Side-chain preferences of a helical minibinder against an Arthrobacter DUF11 protein

The target is a DUF11 domain-containing protein from Arthrobacter, possibly represented here by a single domain.

Target sequence: MTEPPSESSPPTTAPSLPTDVSTSLNAIDALQDHTCAAGPDGQWTFKGTLVNSSDKAKTYTVAIAVTVGAAVQGHALITETVQAGKSAEVSAENFAKTTGQTGTCEPVVSVEDAS

The site comprises a face of β-strands and a proline-rich loop near the N-terminus. The binder has 94 residues and three helices.

Starting design: NLAARRLRRMMREIRRYIRESHDLIMELKRAGDREGLKKLYGDILNVAVHLRQDVREEAKDAPDSMRDEVDRAIKEAMKDLHDLLNLIEEILNQ

Structure prediction before any mutation:
Amino acid sequence: MTEPPSESSPPTTAPSLPTDVSTSLNAIDALQDHTCAAGPDGQWTFKGTLVNSSDKAKTYTVAIAVTVGAAVQGHALITETVQAGKSAEVSAENFAKTTGQTGTCEPVVSVEDAS
Amino acid sequence: NLAARRLRRMMREIRRYIRESHDLIMELKRAGDREGLKKLYGDILNVAVHLRQDVREEAKDAPDSMRDEVDRAIKEAMKDLHDLLNLIEEILNQ
């Protein structure tokens, strides 16, 4: 009983995308000076800076989820295009709520050429 | 064009994934399966964060005439994935 059970709920198979989807690049290094924290009312705010140090315009997607253990309390999805050699501030407000619990906030970043 | 066919197939598979994920959300809700909903949430979030990158990579070799179709498909899929995540949150936070 200590292992997660195999998913045997109907339907028995979760949907999936084709396996030929290109390997995602982790662009977390482009997300600098980021913070993700609950404010006084338990509402979560994310802030950060996307830095494009390349010579091409890039579009970033930032996914942020707040979890308490396995429980997901909310998410944000941010898409931002950053010009070559430039930076852009990104933020999400009130995207999750916790009530006195310690939450975990882990951003994930992907990147693509803008054009 | 082979690249165009692959790209359209990928876009169709994304729409199927969204539809099947919605159906699964409703089944898990009826079953009261909160752990299944949490797992599905993580899977959908991972799809959403990489979707644009993956479609754009597949679109690199597709005809320029498909550009508007691809842009609309990405926009619609991202909105739909966002709506699925919101739906799960509504169910779990009631």

Initially, helix 1 follows the target loop around Pro15 and Pro18, helix 2 crosses the strands near target Ala63 and Val108, and helix 3 meets target His75. All structures and effects on binding are computational predictions, not measurements. Each candidate carries binder mutations and is compared with its parent, the best design so far.

1. Mutating tyrosine 17 to histidine and serine 21 to valine leaves the ranking essentially unchanged, and the parent stays. Tyr17 lies against target Pro15, Ser16 and Leu17, whereas neither new residue holds a steady contact. The binder shifts and loses further loop contacts, suggesting that this packing contributes little.

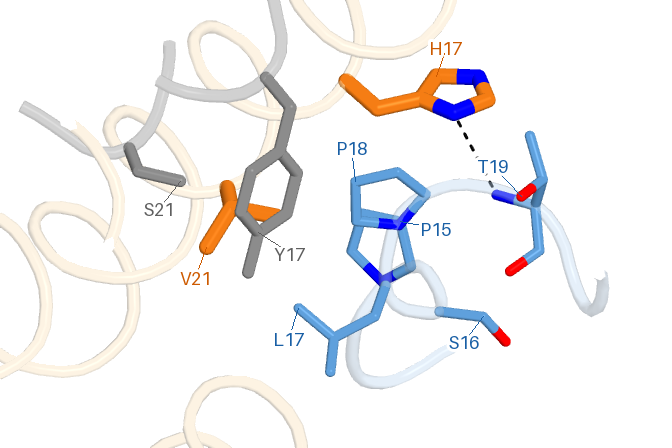
Tyrosine 17 to histidine and serine 21 to valine (old side chains gray, new orange), beside target Pro15, Ser16 and Leu17 (blue). In every panel, a dashed line is a polar contact in that particular model; the description keeps to bonds found in a majority of the models.

2. With histidine 50 to asparagine and glutamine 53 to arginine, the candidate is predicted to bind better and becomes the parent. Position 50 gives up a hydrogen bond to target Ser24, while position 53 trades one to the target Val111 backbone for packing against Glu112. Arginine plausibly suits this acidic neighbour, although binder Arg52 loses its salt bridge there and neither mutation is tested alone.

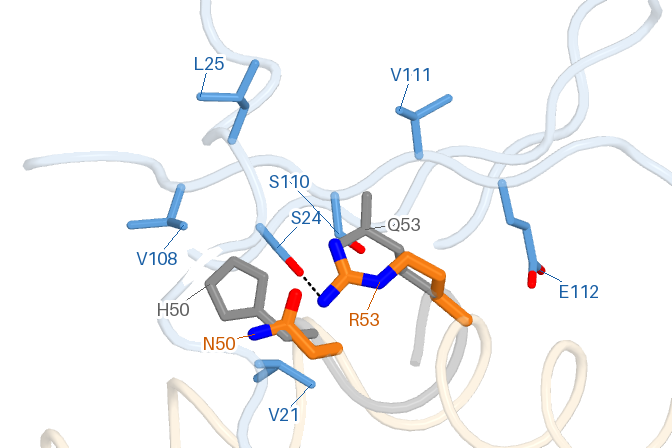
Histidine 50 to asparagine and glutamine 53 to arginine, near target Ser24, Val111 and Glu112.

3. Alanine 48 to asparagine with leucine 92 to tyrosine ranks far lower. Tyr92 gains packing and a backbone hydrogen bond around target Ala70, but Asn48 largely loses alanine's contact with target Leu77. A polar amide may be poorly suited beside that leucine.

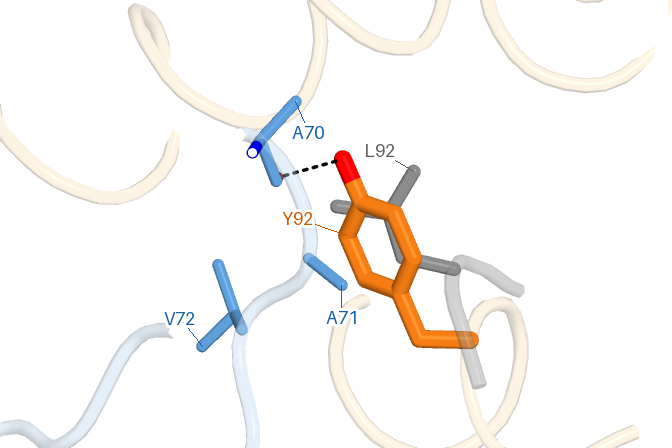
Leucine 92 to tyrosine, with target Ala70, Ala71 and Val72.

4. Changing glutamate 13 to aspartate and isoleucine 14 to leucine makes no clear difference to the prediction, and neither is kept. Asp13 retains the contact with target Pro18, which Leu14 now also reaches. Both mutations preserve side-chain character, which may explain the tolerance.

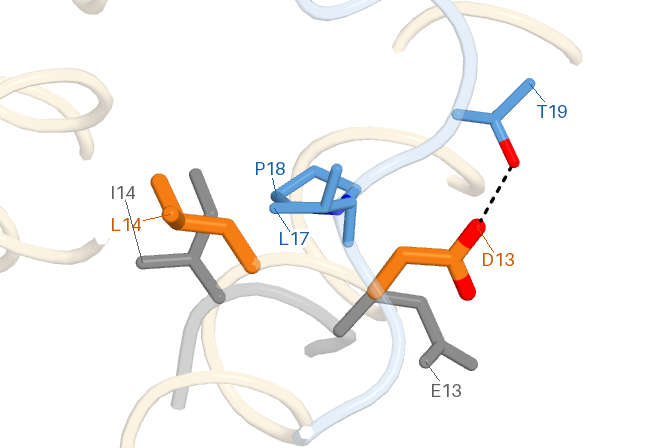
Glutamate 13 to aspartate and isoleucine 14 to leucine, beside target Leu17 and Pro18.

5. The candidate carrying isoleucine 14 to phenylalanine and valine 47 to tryptophan comes out behind in the prediction. Val47's contact with target Leu17 disappears, and neither aromatic residue settles against the target. The binder shifts, perhaps to accommodate the added bulk.

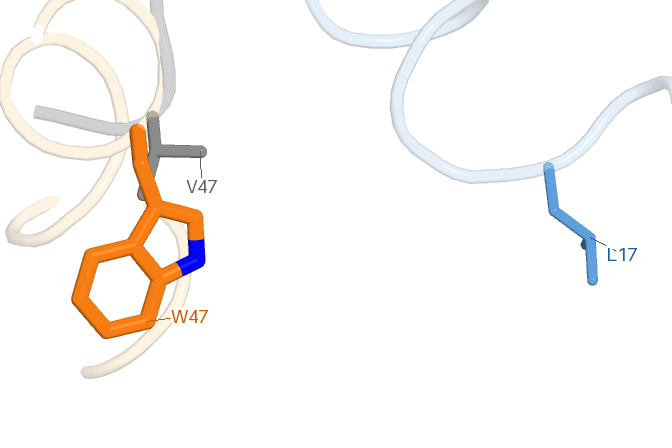
Valine 47 to tryptophan, with target Leu17.

6. Tyrosine 41 to phenylalanine with asparagine 86 to threonine ranks level with the parent, which is retained. Phe41 keeps target Val72 and adds Ala65 and His75, while position 86 still only grazes target His75. The tyrosine hydroxyl appears dispensable.

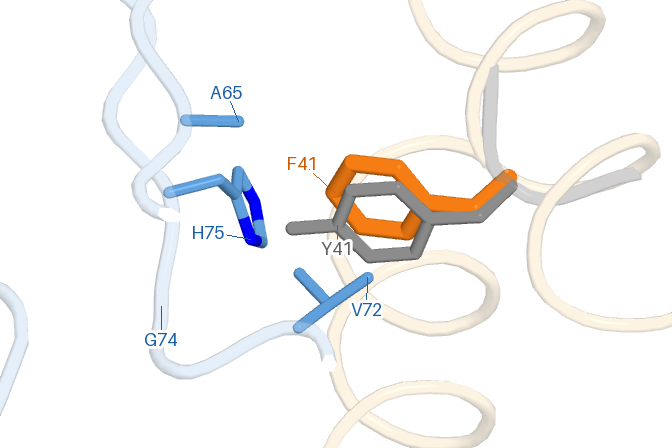
Tyrosine 41 to phenylalanine, among target Ala65, Val72 and His75.

7. Mutating glutamate 20 to isoleucine and arginine 53 to asparagine gives much worse predicted binding. Ile20 preserves the contact with target Pro15, but the shorter, neutral Asn53 scarcely reaches target Glu112. Binder Arg52 regains its salt bridge without rescuing the candidate, which suggests a role for Arg53, though losing Glu20 may also matter.

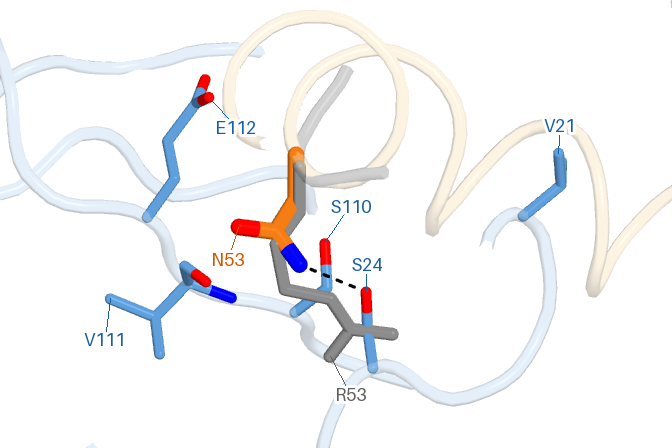
Arginine 53 to asparagine, near target Val111 and Glu112.

8. With leucine 45 to phenylalanine and valine 49 to alanine, the candidate ranks far higher and becomes the parent. Where Leu45 meets only target Ala63, Phe45 spans Ala63, Ile64, Ala65 and Val108. Ala49 releases target Thr61 and Ala63 but keeps Val108 and its own backbone hydrogen bond to Ser110. The ring probably covers this hydrophobic patch better, while alanine one turn along may let the helix sit closer. Binder Arg52 also recovers its salt bridge.

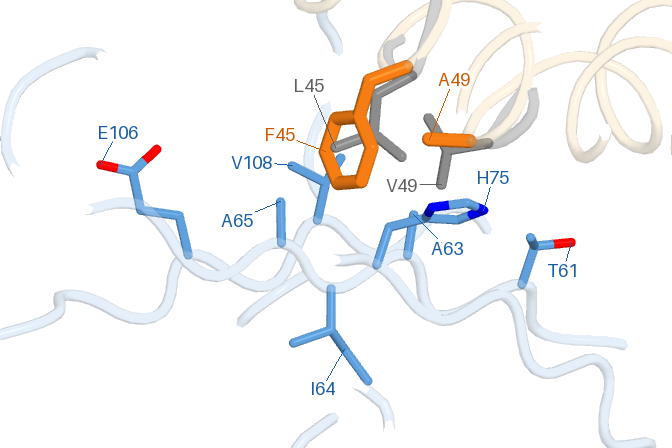
Leucine 45 to phenylalanine and valine 49 to alanine, with target Ala63, Ala65 and Val108.

9. The prediction is about the same after lysine 38 to arginine and asparagine 86 to aspartate, so the parent stands. Arg38 touches target Ala70 as lysine does, and Asp86 remains marginal to target His75. Exchanging positive side chains seems to offer this nonpolar contact nothing new.

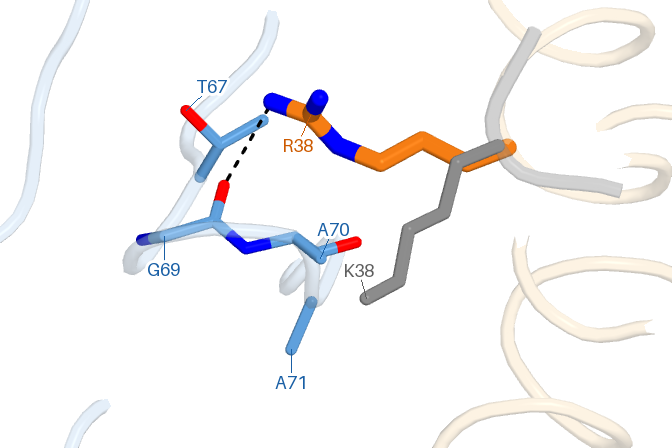
Lysine 38 to arginine, beside target Gly69 and Ala70.

10. Glutamate 27 to aspartate with tyrosine 41 to leucine falls far behind in the prediction. In the parent, these positions contact target Pro11 and Val72, respectively. The candidate cannot be placed reliably, so its contacts offer no explanation, though the earlier tolerance of phenylalanine suggests that position 41 may need a ring.

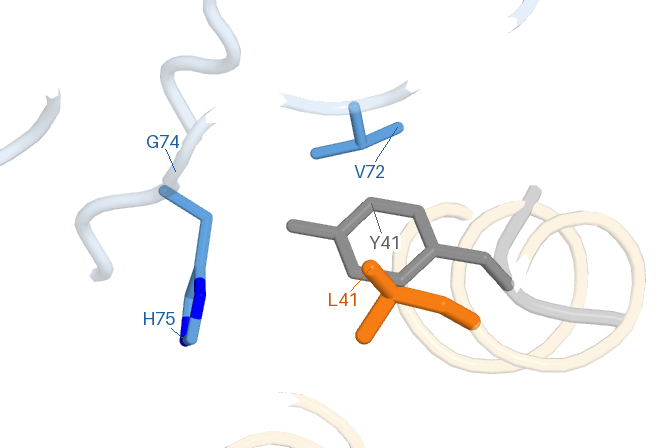
Tyrosine 41 to leucine, with target Val72, Gly74 and His75.

11. Changing arginine 56 to serine and leucine 85 to asparagine lowers the ranking sharply. The positions still touch target Glu112 and His75, respectively, but binder His82 loses its hydrogen bond to His75. Removing positive charge near the glutamate, or nonpolar cover from the histidine, could account for the decline.

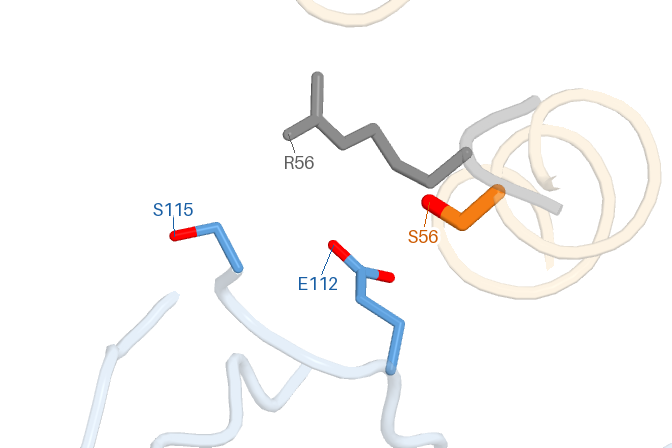
Arginine 56 to serine, near target Glu112 and Ser115.

12. The combination of arginine 16 to histidine and phenylalanine 45 to tyrosine is predicted to bind worse. Position 16 loses only a glancing loop contact. Tyr45 keeps the ring's packing and adds hydrogen bonds to the backbone of target Ala63, Ala65 and Glu106. These may not repay the cost of removing its hydroxyl from water.

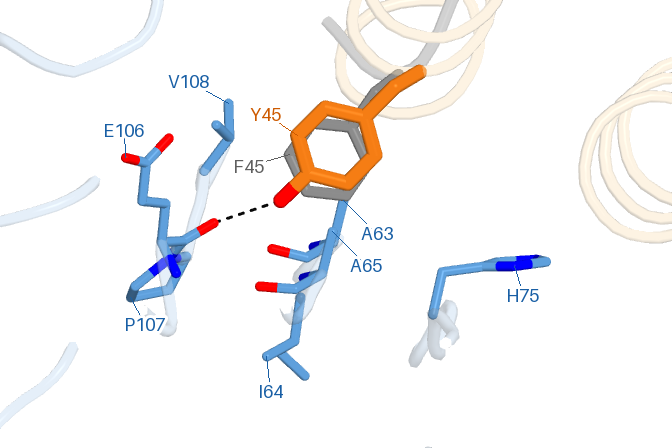
Phenylalanine 45 to tyrosine, with target Ala63, Ala65 and Glu106.

13. Phenylalanine 45 to leucine with methionine 78 to alanine ranks far below the parent. Leu45 retreats to target Ala63 alone, and position 78 loses its faint contact with target Leu77. This agrees with the patch favoring a broad ring, although shortening Met78 could also disturb the binder's own packing.

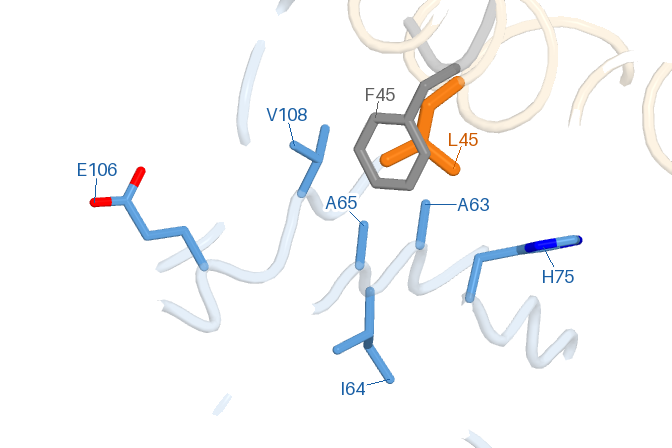
Phenylalanine 45 to leucine, with target Ala63, Ile64, Ala65 and Val108.

14. With glutamate 13 to arginine and alanine 49 to valine, predicted binding worsens. Arg13 still meets target Pro18. Val49 regains target Ala63, but binder Arg53 loses target Ser110. The branched side chain may hold the helix less favorably, though the charge reversal cannot be excluded as a cause.

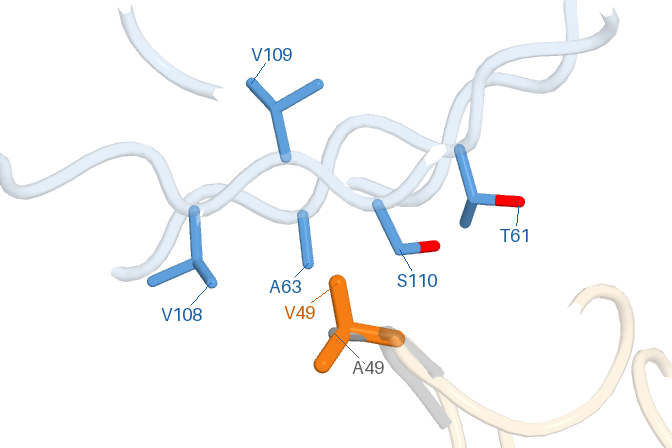
Alanine 49 to valine, near target Ala63, Val108 and Ser110.

15. Mutating tyrosine 41 to histidine and alanine 49 to histidine puts the candidate far behind in the prediction. His41 keeps target Val72, and His49 adds packing and hydrogen bonds to the backbone of target Val109 and Ser110, while binder Leu24 and Asp54 lose loop contacts. Crowding at position 49 and a more polar ring at 41 are both plausible costs.

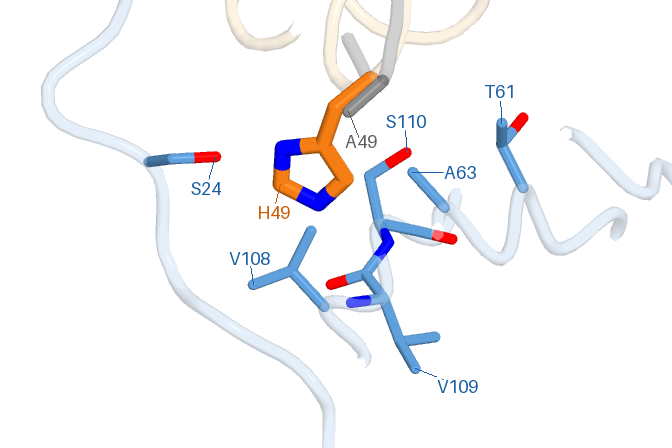
Alanine 49 to histidine, beside target Val108, Val109 and Ser110.

16. Lysine 38 to phenylalanine with asparagine 86 to threonine comes out ahead in the prediction, and both are carried forward. Phe38 extends the contact from target Ala70 to Val72, whereas Thr86 only brushes target His75. Hydrophobic packing by the ring is the likelier cause, since Thr86 brings no evident gain in candidate 6.

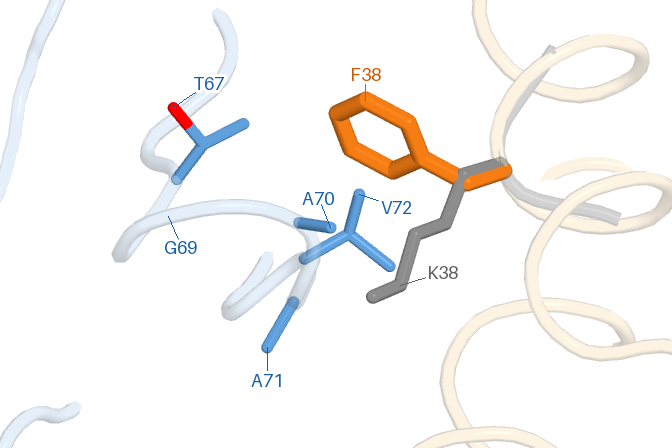
Lysine 38 to phenylalanine, with target Ala70 and Val72.

17. The candidate with isoleucine 14 to tryptophan and asparagine 93 to tryptophan is predicted to bind much worse. Position 14 moves from target Leu17 to Pro18 and Val21, and position 93 exchanges a hydrogen bond to the target Val72 backbone for packing against Gln73. Binder Phe38 and Phe45 lose target Val72 and Val108, respectively, suggesting that the added bulk unsettles helix 2.

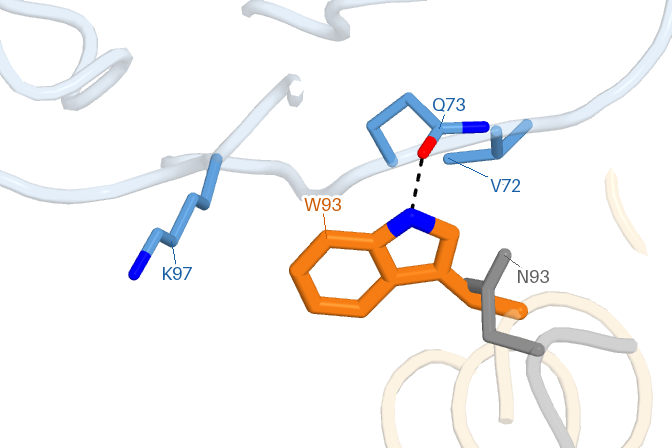
Asparagine 93 to tryptophan, near target Val72 and Gln73.

The best design overall is candidate 16, which ranks far above the start and differs from it by Phe38, Phe45, Ala49, Asn50, Arg53 and Thr86. Its interface is predicted with confidence.

Final design: NLAARRLRRMMREIRRYIRESHDLIMELKRAGDREGLFKLYGDIFNVAANLRRDVREEAKDAPDSMRDEVDRAIKEAMKDLHDLLTLIEEILNQ

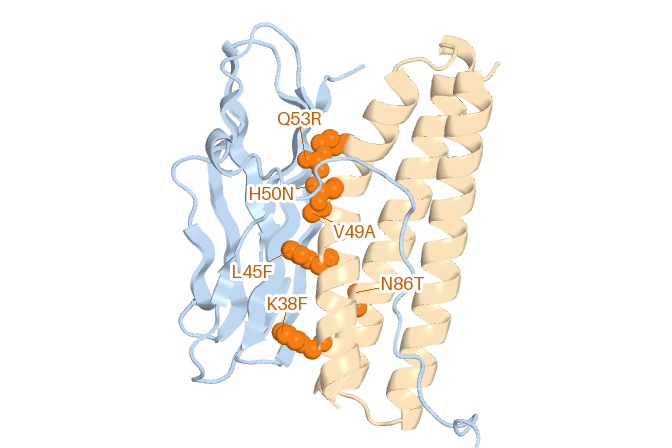
The final complex, with the target pale blue, the binder pale orange and side chains that differ from the start as orange spheres.

The predictions favor an interface carried by helix 2 on the target's strands, although paired mutations leave individual contributions inferred. On the binder, they favor phenylalanine at 45 over the target's Ala63, Ala65 and Val108 patch, with alanine at 48 and 49. Near target Val72, they favor phenylalanine at 38 and tyrosine or phenylalanine at 41, and beside target Glu112, arginine at 53 and 56. The best design also retains His82, Leu85 and Glu89 around target His75, and Asn93 against the target backbone. Position 86 and several loop contacts of helix 1 appear more tolerant.

The predictions disfavor bulky aromatics at binder positions 14, 47 and 93, larger residues at 49, and polar replacements at 45, 48 and 85. Extra hydrogen bonds alone are a poor guide, since several candidates gain them and still rank lower.